Designing an antibody against Gp196

The surface that the binder covered on Gp196, a protein from Wphvirus, consisted of several strands, their connecting loops and part of a helix. It was rich in acidic side chains, with hydrophobic ones scattered among them. The binder was an antibody Fv, made of heavy-chain and light-chain variable domains. Every structure and outcome here was computed, and none was measured.

Target sequence: MRQQKETSICLICEEFNQDTLTLTKSSNTSDLKLEFVFIRDVKGSRHKRIKYTLLLDKKEENILYDYIDGVNSDNSIRFDDGANDLEISLNNWNRTITLSINSNDIIASQDNKQTILDLLDWRM

Starting binder: VH: EVKLVESGGGLVKPGGSLKLSCAASGFTFRRYLMSWVRQTPEKRLEWVVSILIDGETHYLDSVKGRFTVSRDNARNILYLQMTSLRSEDTAMYFCARQSRTTGYDLYDGSVWGAGTSVTVSS VL: DVLMTQTPLSLPVSLGDQASISCRSSQTVLLSNGVNKLDWFLQKPGQSPKLLIYKASNRDSGVPDRFSGSGSGTDFTLKISRVEAEDLGVYYCFQRYAWPFTFGGGTKLEIK

Backbone model:
Amino acid sequence: MRQQKETSICLICEEFNQDTLTLTKSSNTSDLKLEFVFIRDVKGSRHKRIKYTLLLDKKEENILYDYIDGVNSDNSIRFDDGANDLEISLNNWNRTITLSINSNDIIASQDNKQTILDLLDWRM
Amino acid sequence: EVKLVESGGGLVKPGGSLKLSCAASGFTFRRYLMSWVRQTPEKRLEWVVSILIDGETHYLDSVKGRFTVSRDNARNILYLQMTSLRSEDTAMYFCARQSRTTGYDLYDGSVWGAGTSVTVSS
Amino acid sequence: DVLMTQTPLSLPVSLGDQASISCRSSQTVLLSNGVNKLDWFLQKPGQSPKLLIYKASNRDSGVPDRFSGSGSGTDFTLKISRVEAEDLGVYYCFQRYAWPFTFGGGTKLEIK
């Protein structure tokens, strides 16, 4: 019998609540999937949905974990898969996490740090 | 050692079909964005298609609807199914593994195969 | 589409000369985080293209330090401080900022 489990969290951008980041971890691959969705207004009340997806392997997840946990938090970290450029930075003055992908930002409260860390530890 | 080996090229008449293959080794294939890039007889380089790690695809407009990219992560093979071929599709077709940057300073540069030749001629 | 314009199309040099190749994009390839999504490739005769410079100014592993990339936004330059015989071939700039990704028309570096 095959077992397949996923777990995910959704970070909603503080100032632009239409914009989200969903982090999904699958038991089968141990990969972390990051799905960014940005909603932009265009002419005539139409909305444009922009989506970016990035997959991180275990080595990359460990780098992300250590950064979010504060072990190596002095600078930003970056993941670029050749098309999508993701930069993650912590701002301790205003207690935010900024996830910038291809010049589009998700800004979330650092209150989310433990939720992110718990997701990354899922399936230990 | 990273290796990309293209095959499946040849001579075909307009309106015909070909399926290109790219056998990959020396890296974790499923982790990389893969692309087909072509070089025309005039030596122009054209990006043709990319397949992202989640299976999302992006095509050059002039090939959309005629070309289909796919990947087999279990066998480490990238494919390009070409249909309704035109003379302007004549080119050397390269398989390319796109670059990755991880964390602070980890960079893994793009790598191209040697290419497979496609000629579309009456 | 982002149009990439390279100049010159042909660059004859003597060995030991400095060479300079220009690439201009029709719109910015600079991300808000300061990263230019601009790479340089060299295609030597009979070979496939090989990465030289990534993100405008970073040399790929094994690329000699006589190669340097500079520029930002829409204007980029590749310089070779002392041209050697193994540097001959066609140089391409490449943007991966916006779909579709596009190449410059190429610059052929050749002996005078």

Numbering runs sequentially along each chain, not by an antibody convention. Binder residues are labelled heavy-chain or light-chain, and all others belong to the target. Each design was made from, and compared with, the best one so far, called the current lead.

In the starting model, CDR-H3 ran alongside target Arg78 to Gly82, making backbone hydrogen bonds. CDR-H1 and CDR-H2 met the area around Asp31, Thr53 and Leu55, while the light chain covered Asp80 to Glu87, along with Asn102 and Ser103.

1. Heavy-chain L52G in CDR-H2 and light-chain F101V in CDR-L3 presumably made the binder inferior to the current lead, the starting antibody. The leucine had only grazed target Asn84, while the phenylalanine had rested against Ala83. Neither smaller residue kept a steady contact, and heavy-chain Asp54 lost its hydrogen bond to Thr53. Removing bulk may have loosened the fit, but the two effects could not be separated.

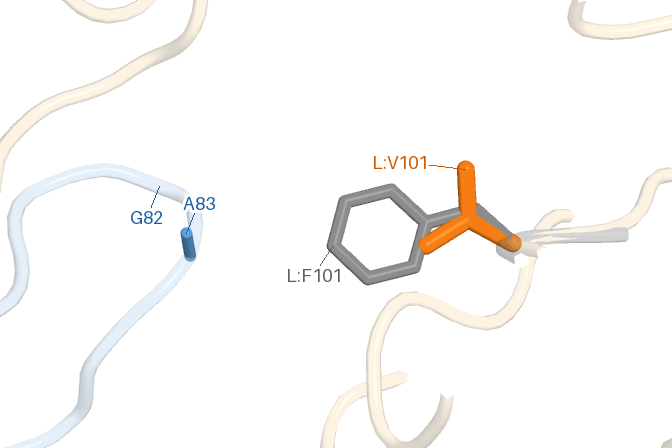
Light-chain F101V near target Gly82 and Ala83, with the old side chain gray, the new one orange and target residues blue. The close-ups each come from a single predicted structure, whose polar contacts are dashed; the discussion ignores those that don't recur across predictions.

2. Once heavy-chain R31Y was made in CDR-H1, the predicted interaction was strengthened. The arginine had formed salt bridges with target Asp57 and Glu60. Tyrosine instead hydrogen-bonded to Asp31 and lay against Asp31, Leu55 and Asp57, while heavy-chain Tyr104 gained contacts with Ile63 and Asn72. A ring with a polar tip probably suited this mixed patch better than a flexible charge. This design became the current lead.

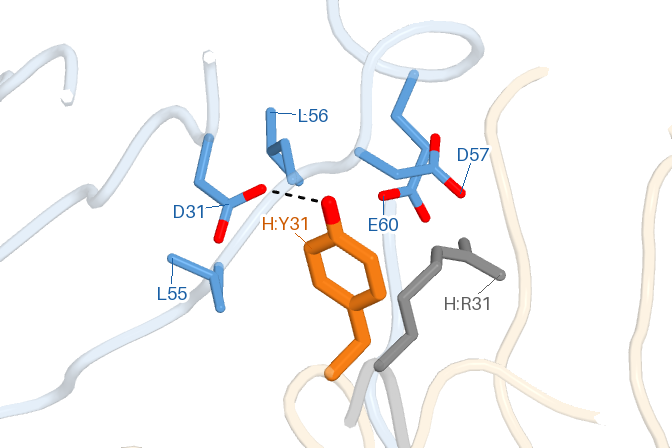
Heavy-chain R31Y among target Asp31, Leu55, Asp57 and Glu60.

3. The heavy-chain R100Y variant, altered in CDR-H3, was predicted to associate with the target less readily than the current lead. The arginine had made a salt bridge with target Glu60 and a hydrogen bond to the Leu55 backbone. Tyrosine made neither and only brushed Asp80, Asp81 and Gly82. This site apparently called for a long, positively charged hydrogen-bond donor.

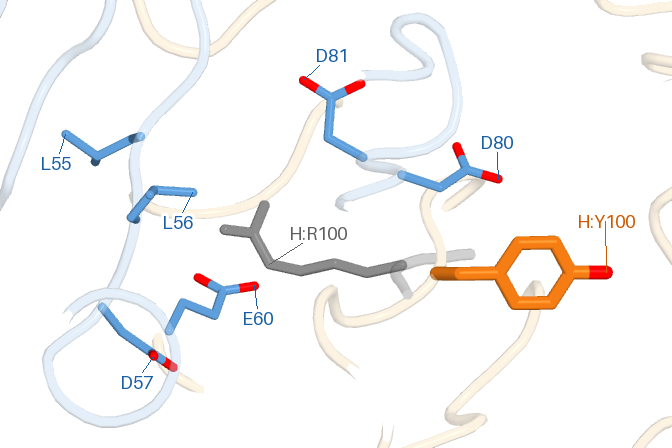
Heavy-chain R100Y near target Leu55, Glu60, Asp80 and Asp81.

4. Against the current lead, heavy-chain R100I was predicted to leave a far poorer binder. Isoleucine touched target Asp81 but lost the arginine's links to Glu60 and Leu55. A branched hydrocarbon can offer nothing to a carboxylate or a backbone carbonyl, which probably made it a particularly bad match for these acidic surroundings.

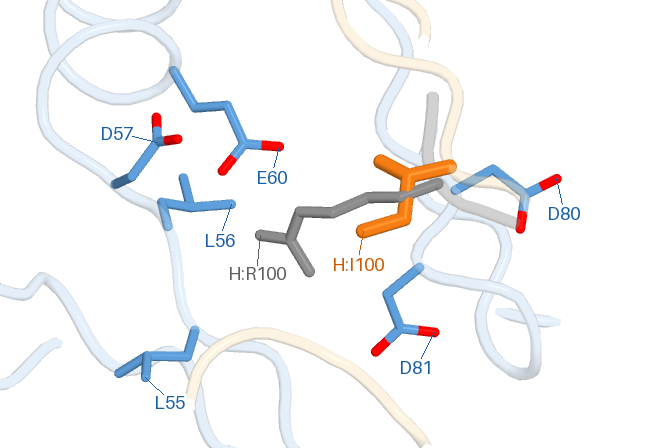
Heavy-chain R100I near target Leu55, Glu60 and Asp81.

5. With heavy-chain R100S and T101S together, predicted binding trailed that of the current lead. The first serine reached neither target Glu60 nor Leu55. The second preserved the threonine's backbone hydrogen bond with Asp80, though not its close packing there. Losing the arginine was the likelier cause, given the previous designs, but the threonine change was never tested alone.

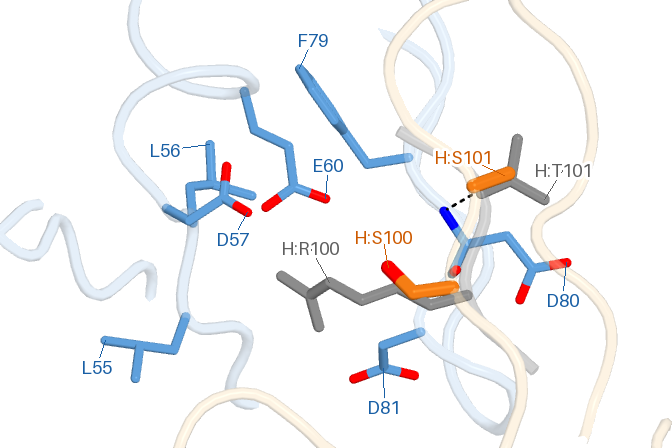
Heavy-chain R100S and T101S near target Leu55, Glu60 and Asp80.

6. Heavy-chain E56L in CDR-H2 presumably left the binder on par with the current lead. The glutamate had only skimmed target Lys51, and leucine found no steady partner. Opposite charges lying near each other at the rim of an interface need not contribute much. The change was not kept.

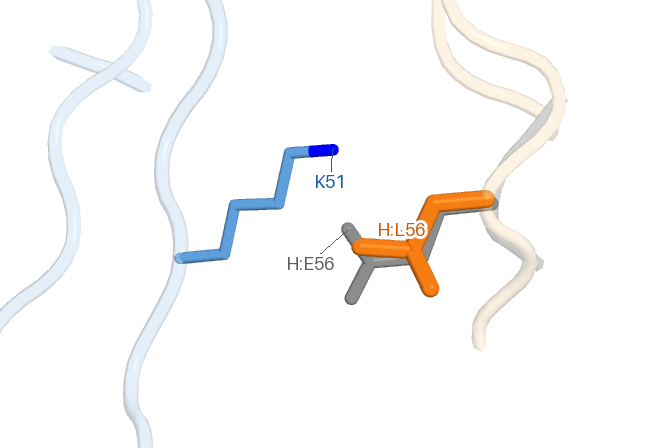
Heavy-chain E56L beside target Lys51.

7. Once light-chain L31S and N33Y were made in CDR-L1, the predicted interaction was severely undermined. The leucine had lain against target Asp85 and Asn102, whereas serine hardly reached Asp85. Tyrosine traded the asparagine's hydrogen bonds to Asp85 and Glu87 for contacts with Arg78, Ser100, Ile101 and Ser103. Light-chain Lys37 gained a salt bridge with Asp85, but light-chain Ser32 lost its hold on Ser103. The loop seemed to sit less well despite its new contacts, and either change could have been responsible.

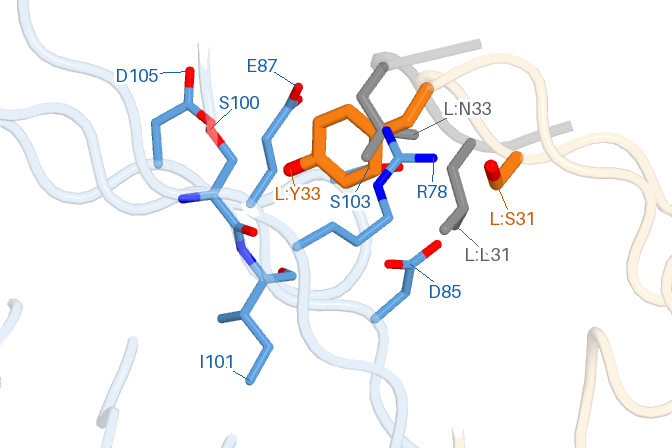
Light-chain L31S and N33Y near target Arg78, Asp85, Glu87 and Ser103.

8. The heavy-chain R30S variant, altered in CDR-H1, was expected to engage the target less readily than the current lead. The arginine had touched target Thr29 and formed a salt bridge with Asp31, and serine kept neither contact. Both reach and positive charge plausibly mattered at this edge.

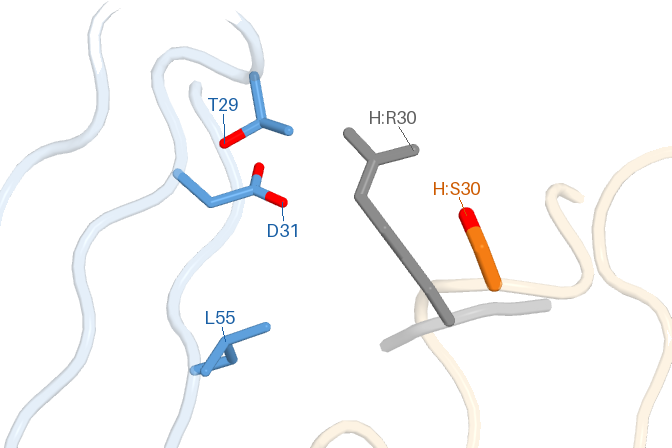
Heavy-chain R30S near target Thr29 and Asp31.

9. Light-chain R96S in CDR-L3 was predicted to leave binding about unchanged, and it was not kept. Serine gave up the arginine's salt bridge with target Asp80 and its hydrogen bond to the Gly82 backbone. Heavy-chain Tyr104 also lost its bond to Asn72. Light-chain Lys37 and Lys55 lay near Asp80 too, which may have made this arginine dispensable.

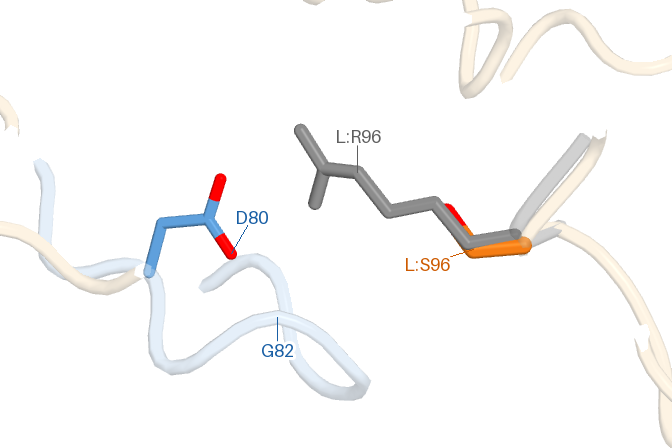
Light-chain R96S near target Asp80 and Gly82.

10. With heavy-chain G103N in CDR-H3 and light-chain N33T in CDR-L1, predicted binding surpassed that of the current lead. The glycine had made only glancing contact with target Ile63 and Arg78. Its replacement hydrogen-bonded to the backbone of Ser76 and Arg78 and nestled against Ile77 and Arg78. Nearby, heavy-chain Thr102 gained contact with Ile63, and heavy-chain Tyr104 with Asp74. The light-chain threonine touched Glu87 but gave up the hydrogen bonds to Asp85 and Glu87. An amide suits exposed backbone, so better anchoring of CDR-H3 was a plausible explanation, although neither change was isolated. Both were carried into the new current lead.

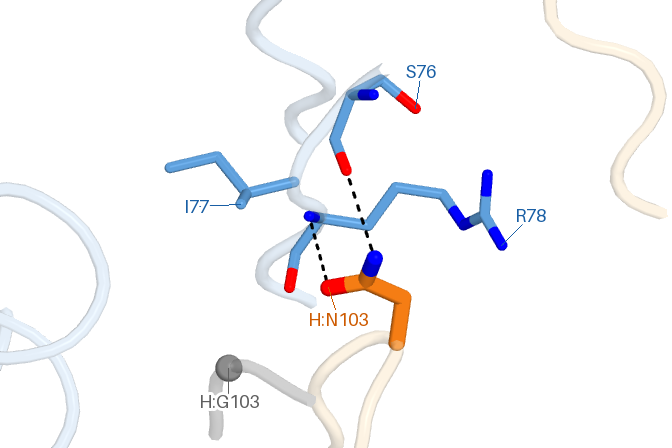
Heavy-chain G103N beside target Ser76, Ile77 and Arg78, with the old binder laid onto the new pose.

11. Heavy-chain R30D and Y31S together presumably made the binder inferior to the current lead. Aspartate lost the arginine's contacts with target Thr29 and Asp31. Serine lost the tyrosine's hydrogen bond to Asp31 and most of its packing. Heavy-chain Asp108 also came close to the like-charged Asp57. The result agreed with the earlier evidence for both original residues, without showing which mattered more.

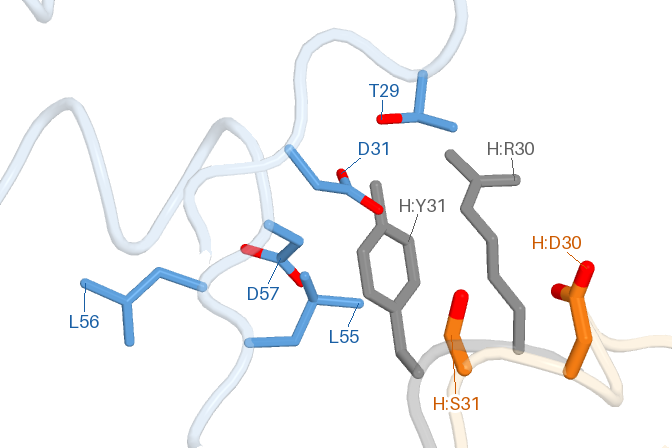
Heavy-chain R30D and Y31S near target Thr29, Asp31, Leu55 and Asp57.

12. Once light-chain F101W was made, the predicted interaction stayed much as in the current lead. Tryptophan kept the phenylalanine's contact with target Ala83 and extended to Gly82, while light-chain Val35 met Arg78. The site evidently had room for a larger ring but gained little from it, so phenylalanine remained.

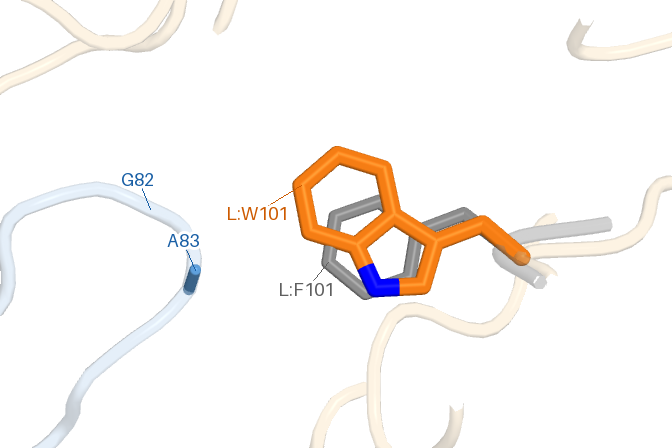
Light-chain F101W beside target Gly82 and Ala83.

13. The variant with heavy-chain Y107N in CDR-H3 and light-chain S32N in CDR-L1 was predicted to associate about as readily as the current lead. The heavy-chain change removed a hydrogen bond and packing at target Glu60. The light-chain change preserved the contacts with Ser103 and added a hydrogen bond to target Asp105, while light-chain Lys55 approached the like-charged Arg78. Gains and losses may have cancelled, or all may have been small. Neither change was kept.

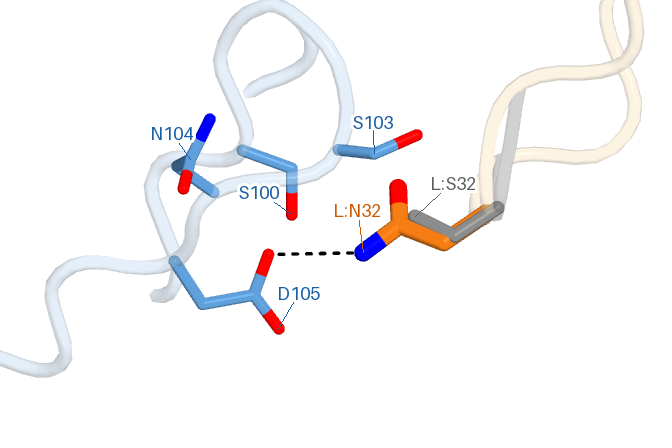
Light-chain S32N near target Ser103 and Asp105.

14. Heavy-chain Y104N and Y107L were predicted to leave the binder roughly equal to the current lead. The first tyrosine had touched target Ile63 and Ile77 and hydrogen-bonded to Asn72 and Asp74, and the second had bonded to Glu60. Neither replacement made steady contact. Heavy-chain Asn103 also lost part of its hold on Ser76 and Arg78, though light-chain Val35 gained contact with Arg78. The contacts did not explain why so much loss cost so little. The tyrosines were retained.

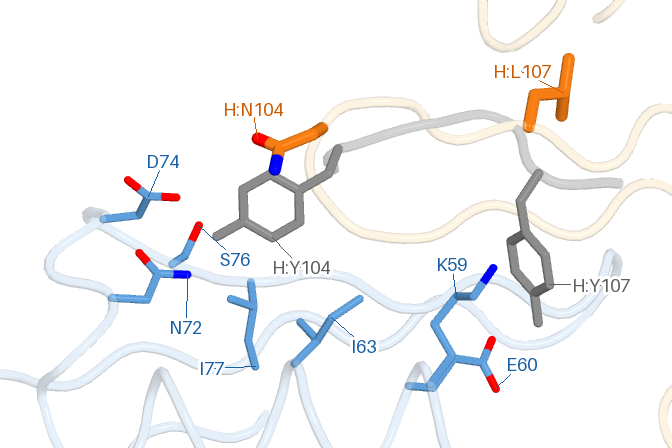
Heavy-chain Y104N and Y107L near target Glu60, Ile63, Asn72, Asp74 and Ile77.

15. With heavy-chain R100Y and D105S, both in CDR-H3, predicted binding fell behind that of the current lead. Tyrosine lay against target Asp80 and made a backbone hydrogen bond with it, but again lost the links to Glu60 and Leu55. Serine dropped the aspartate's salt bridge with Lys59, and the loop's contacts with Gly82, Ile63 and Asp74 thinned. R100Y had already been unfavorable alone, so the role of D105S stayed unclear.

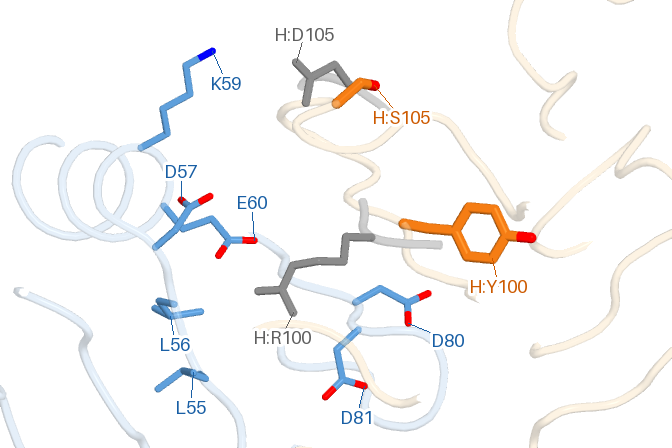
Heavy-chain R100Y and D105S near target Leu55, Lys59, Glu60 and Asp80.

16. Light-chain K37R in CDR-L1 presumably put the binder level with the current lead, and it was not adopted. Arginine kept the lysine's salt bridge with target Asp80, added another with Asp85, and hydrogen-bonded to the backbone of Gly82 and Ala83. Either positive residue seemed adequate here, and the extra bonds brought no clear benefit.

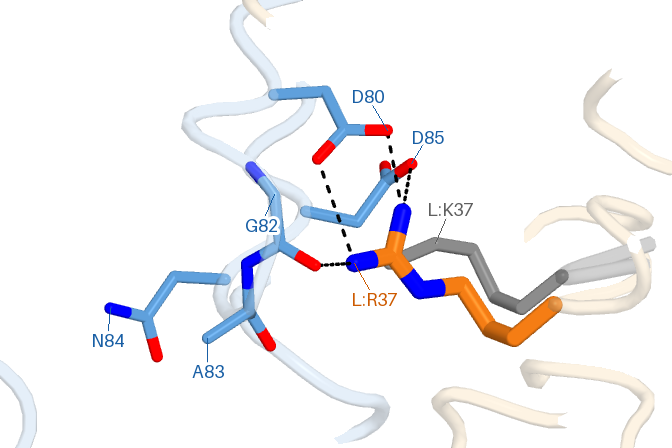
Light-chain K37R among target Asp80, Gly82, Ala83 and Asp85.

17. Once heavy-chain L33V was made in CDR-H1, predicted binding was essentially preserved. Valine touched target Ala83, as leucine had, and also Asp81. Heavy-chain Leu52 and Tyr107 gained contacts with Ala83 and Asp57 respectively, while light-chain Arg96 lost its bond to Gly82. Small adjustments apparently accommodated the shorter side chain. The change was not kept.

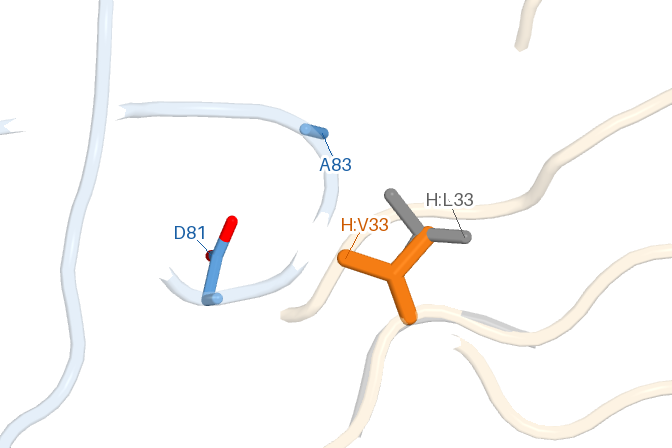
Heavy-chain L33V beside target Asp81 and Ala83.

The best design overall was design 10, carrying heavy-chain R31Y and G103N and light-chain N33T. It was predicted to bind far better than the starting antibody, with a confidently modelled interface.

Final binder: VH: EVKLVESGGGLVKPGGSLKLSCAASGFTFRYYLMSWVRQTPEKRLEWVVSILIDGETHYLDSVKGRFTVSRDNARNILYLQMTSLRSEDTAMYFCARQSRTTNYDLYDGSVWGAGTSVTVSS VL: DVLMTQTPLSLPVSLGDQASISCRSSQTVLLSTGVNKLDWFLQKPGQSPKLLIYKASNRDSGVPDRFSGSGSGTDFTLKISRVEAEDLGVYYCFQRYAWPFTFGGGTKLEIK

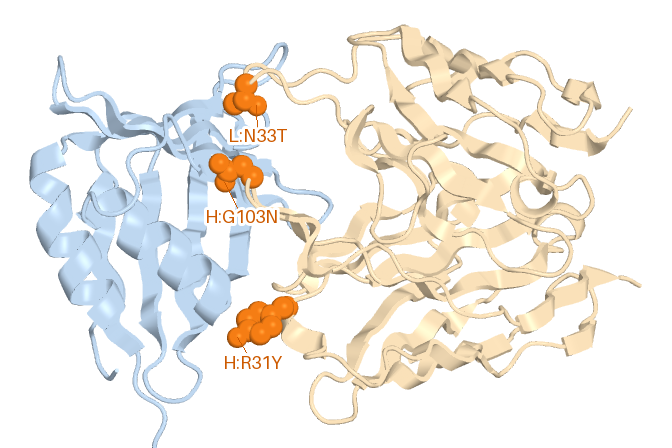
The final complex, with the target pale blue, the binder pale orange and the side chains that differ from the start as orange spheres.

On this target, the predictions favored long, positive side chains at two places: heavy-chain Arg100, linking target Glu60 to the Leu55 backbone, and heavy-chain Arg30, facing Asp31. At heavy-chain position 31, they preferred tyrosine, which covered Leu55 while hydrogen-bonding to Asp31. They also favored heavy-chain Asn103 along the backbone of Ser76 to Arg78, though only tested together with light-chain Thr33.

Near target Asp80, lysine or arginine served equally at light-chain position 37. Over Ala83, the models accepted phenylalanine or tryptophan at light-chain position 101, and leucine or valine at heavy-chain position 33. Heavy-chain Glu56, Tyr104 and Tyr107 and light-chain Arg96 proved replaceable in the designs tried, so contacts alone were a weak guide to importance.

The predictions argued against removing either key arginine, above all by placing isoleucine at heavy-chain position 100. They also disfavored shrinking heavy-chain Leu52 and light-chain Phe101 together and, strongly, combining serine at light-chain position 31 with tyrosine at light-chain position 33.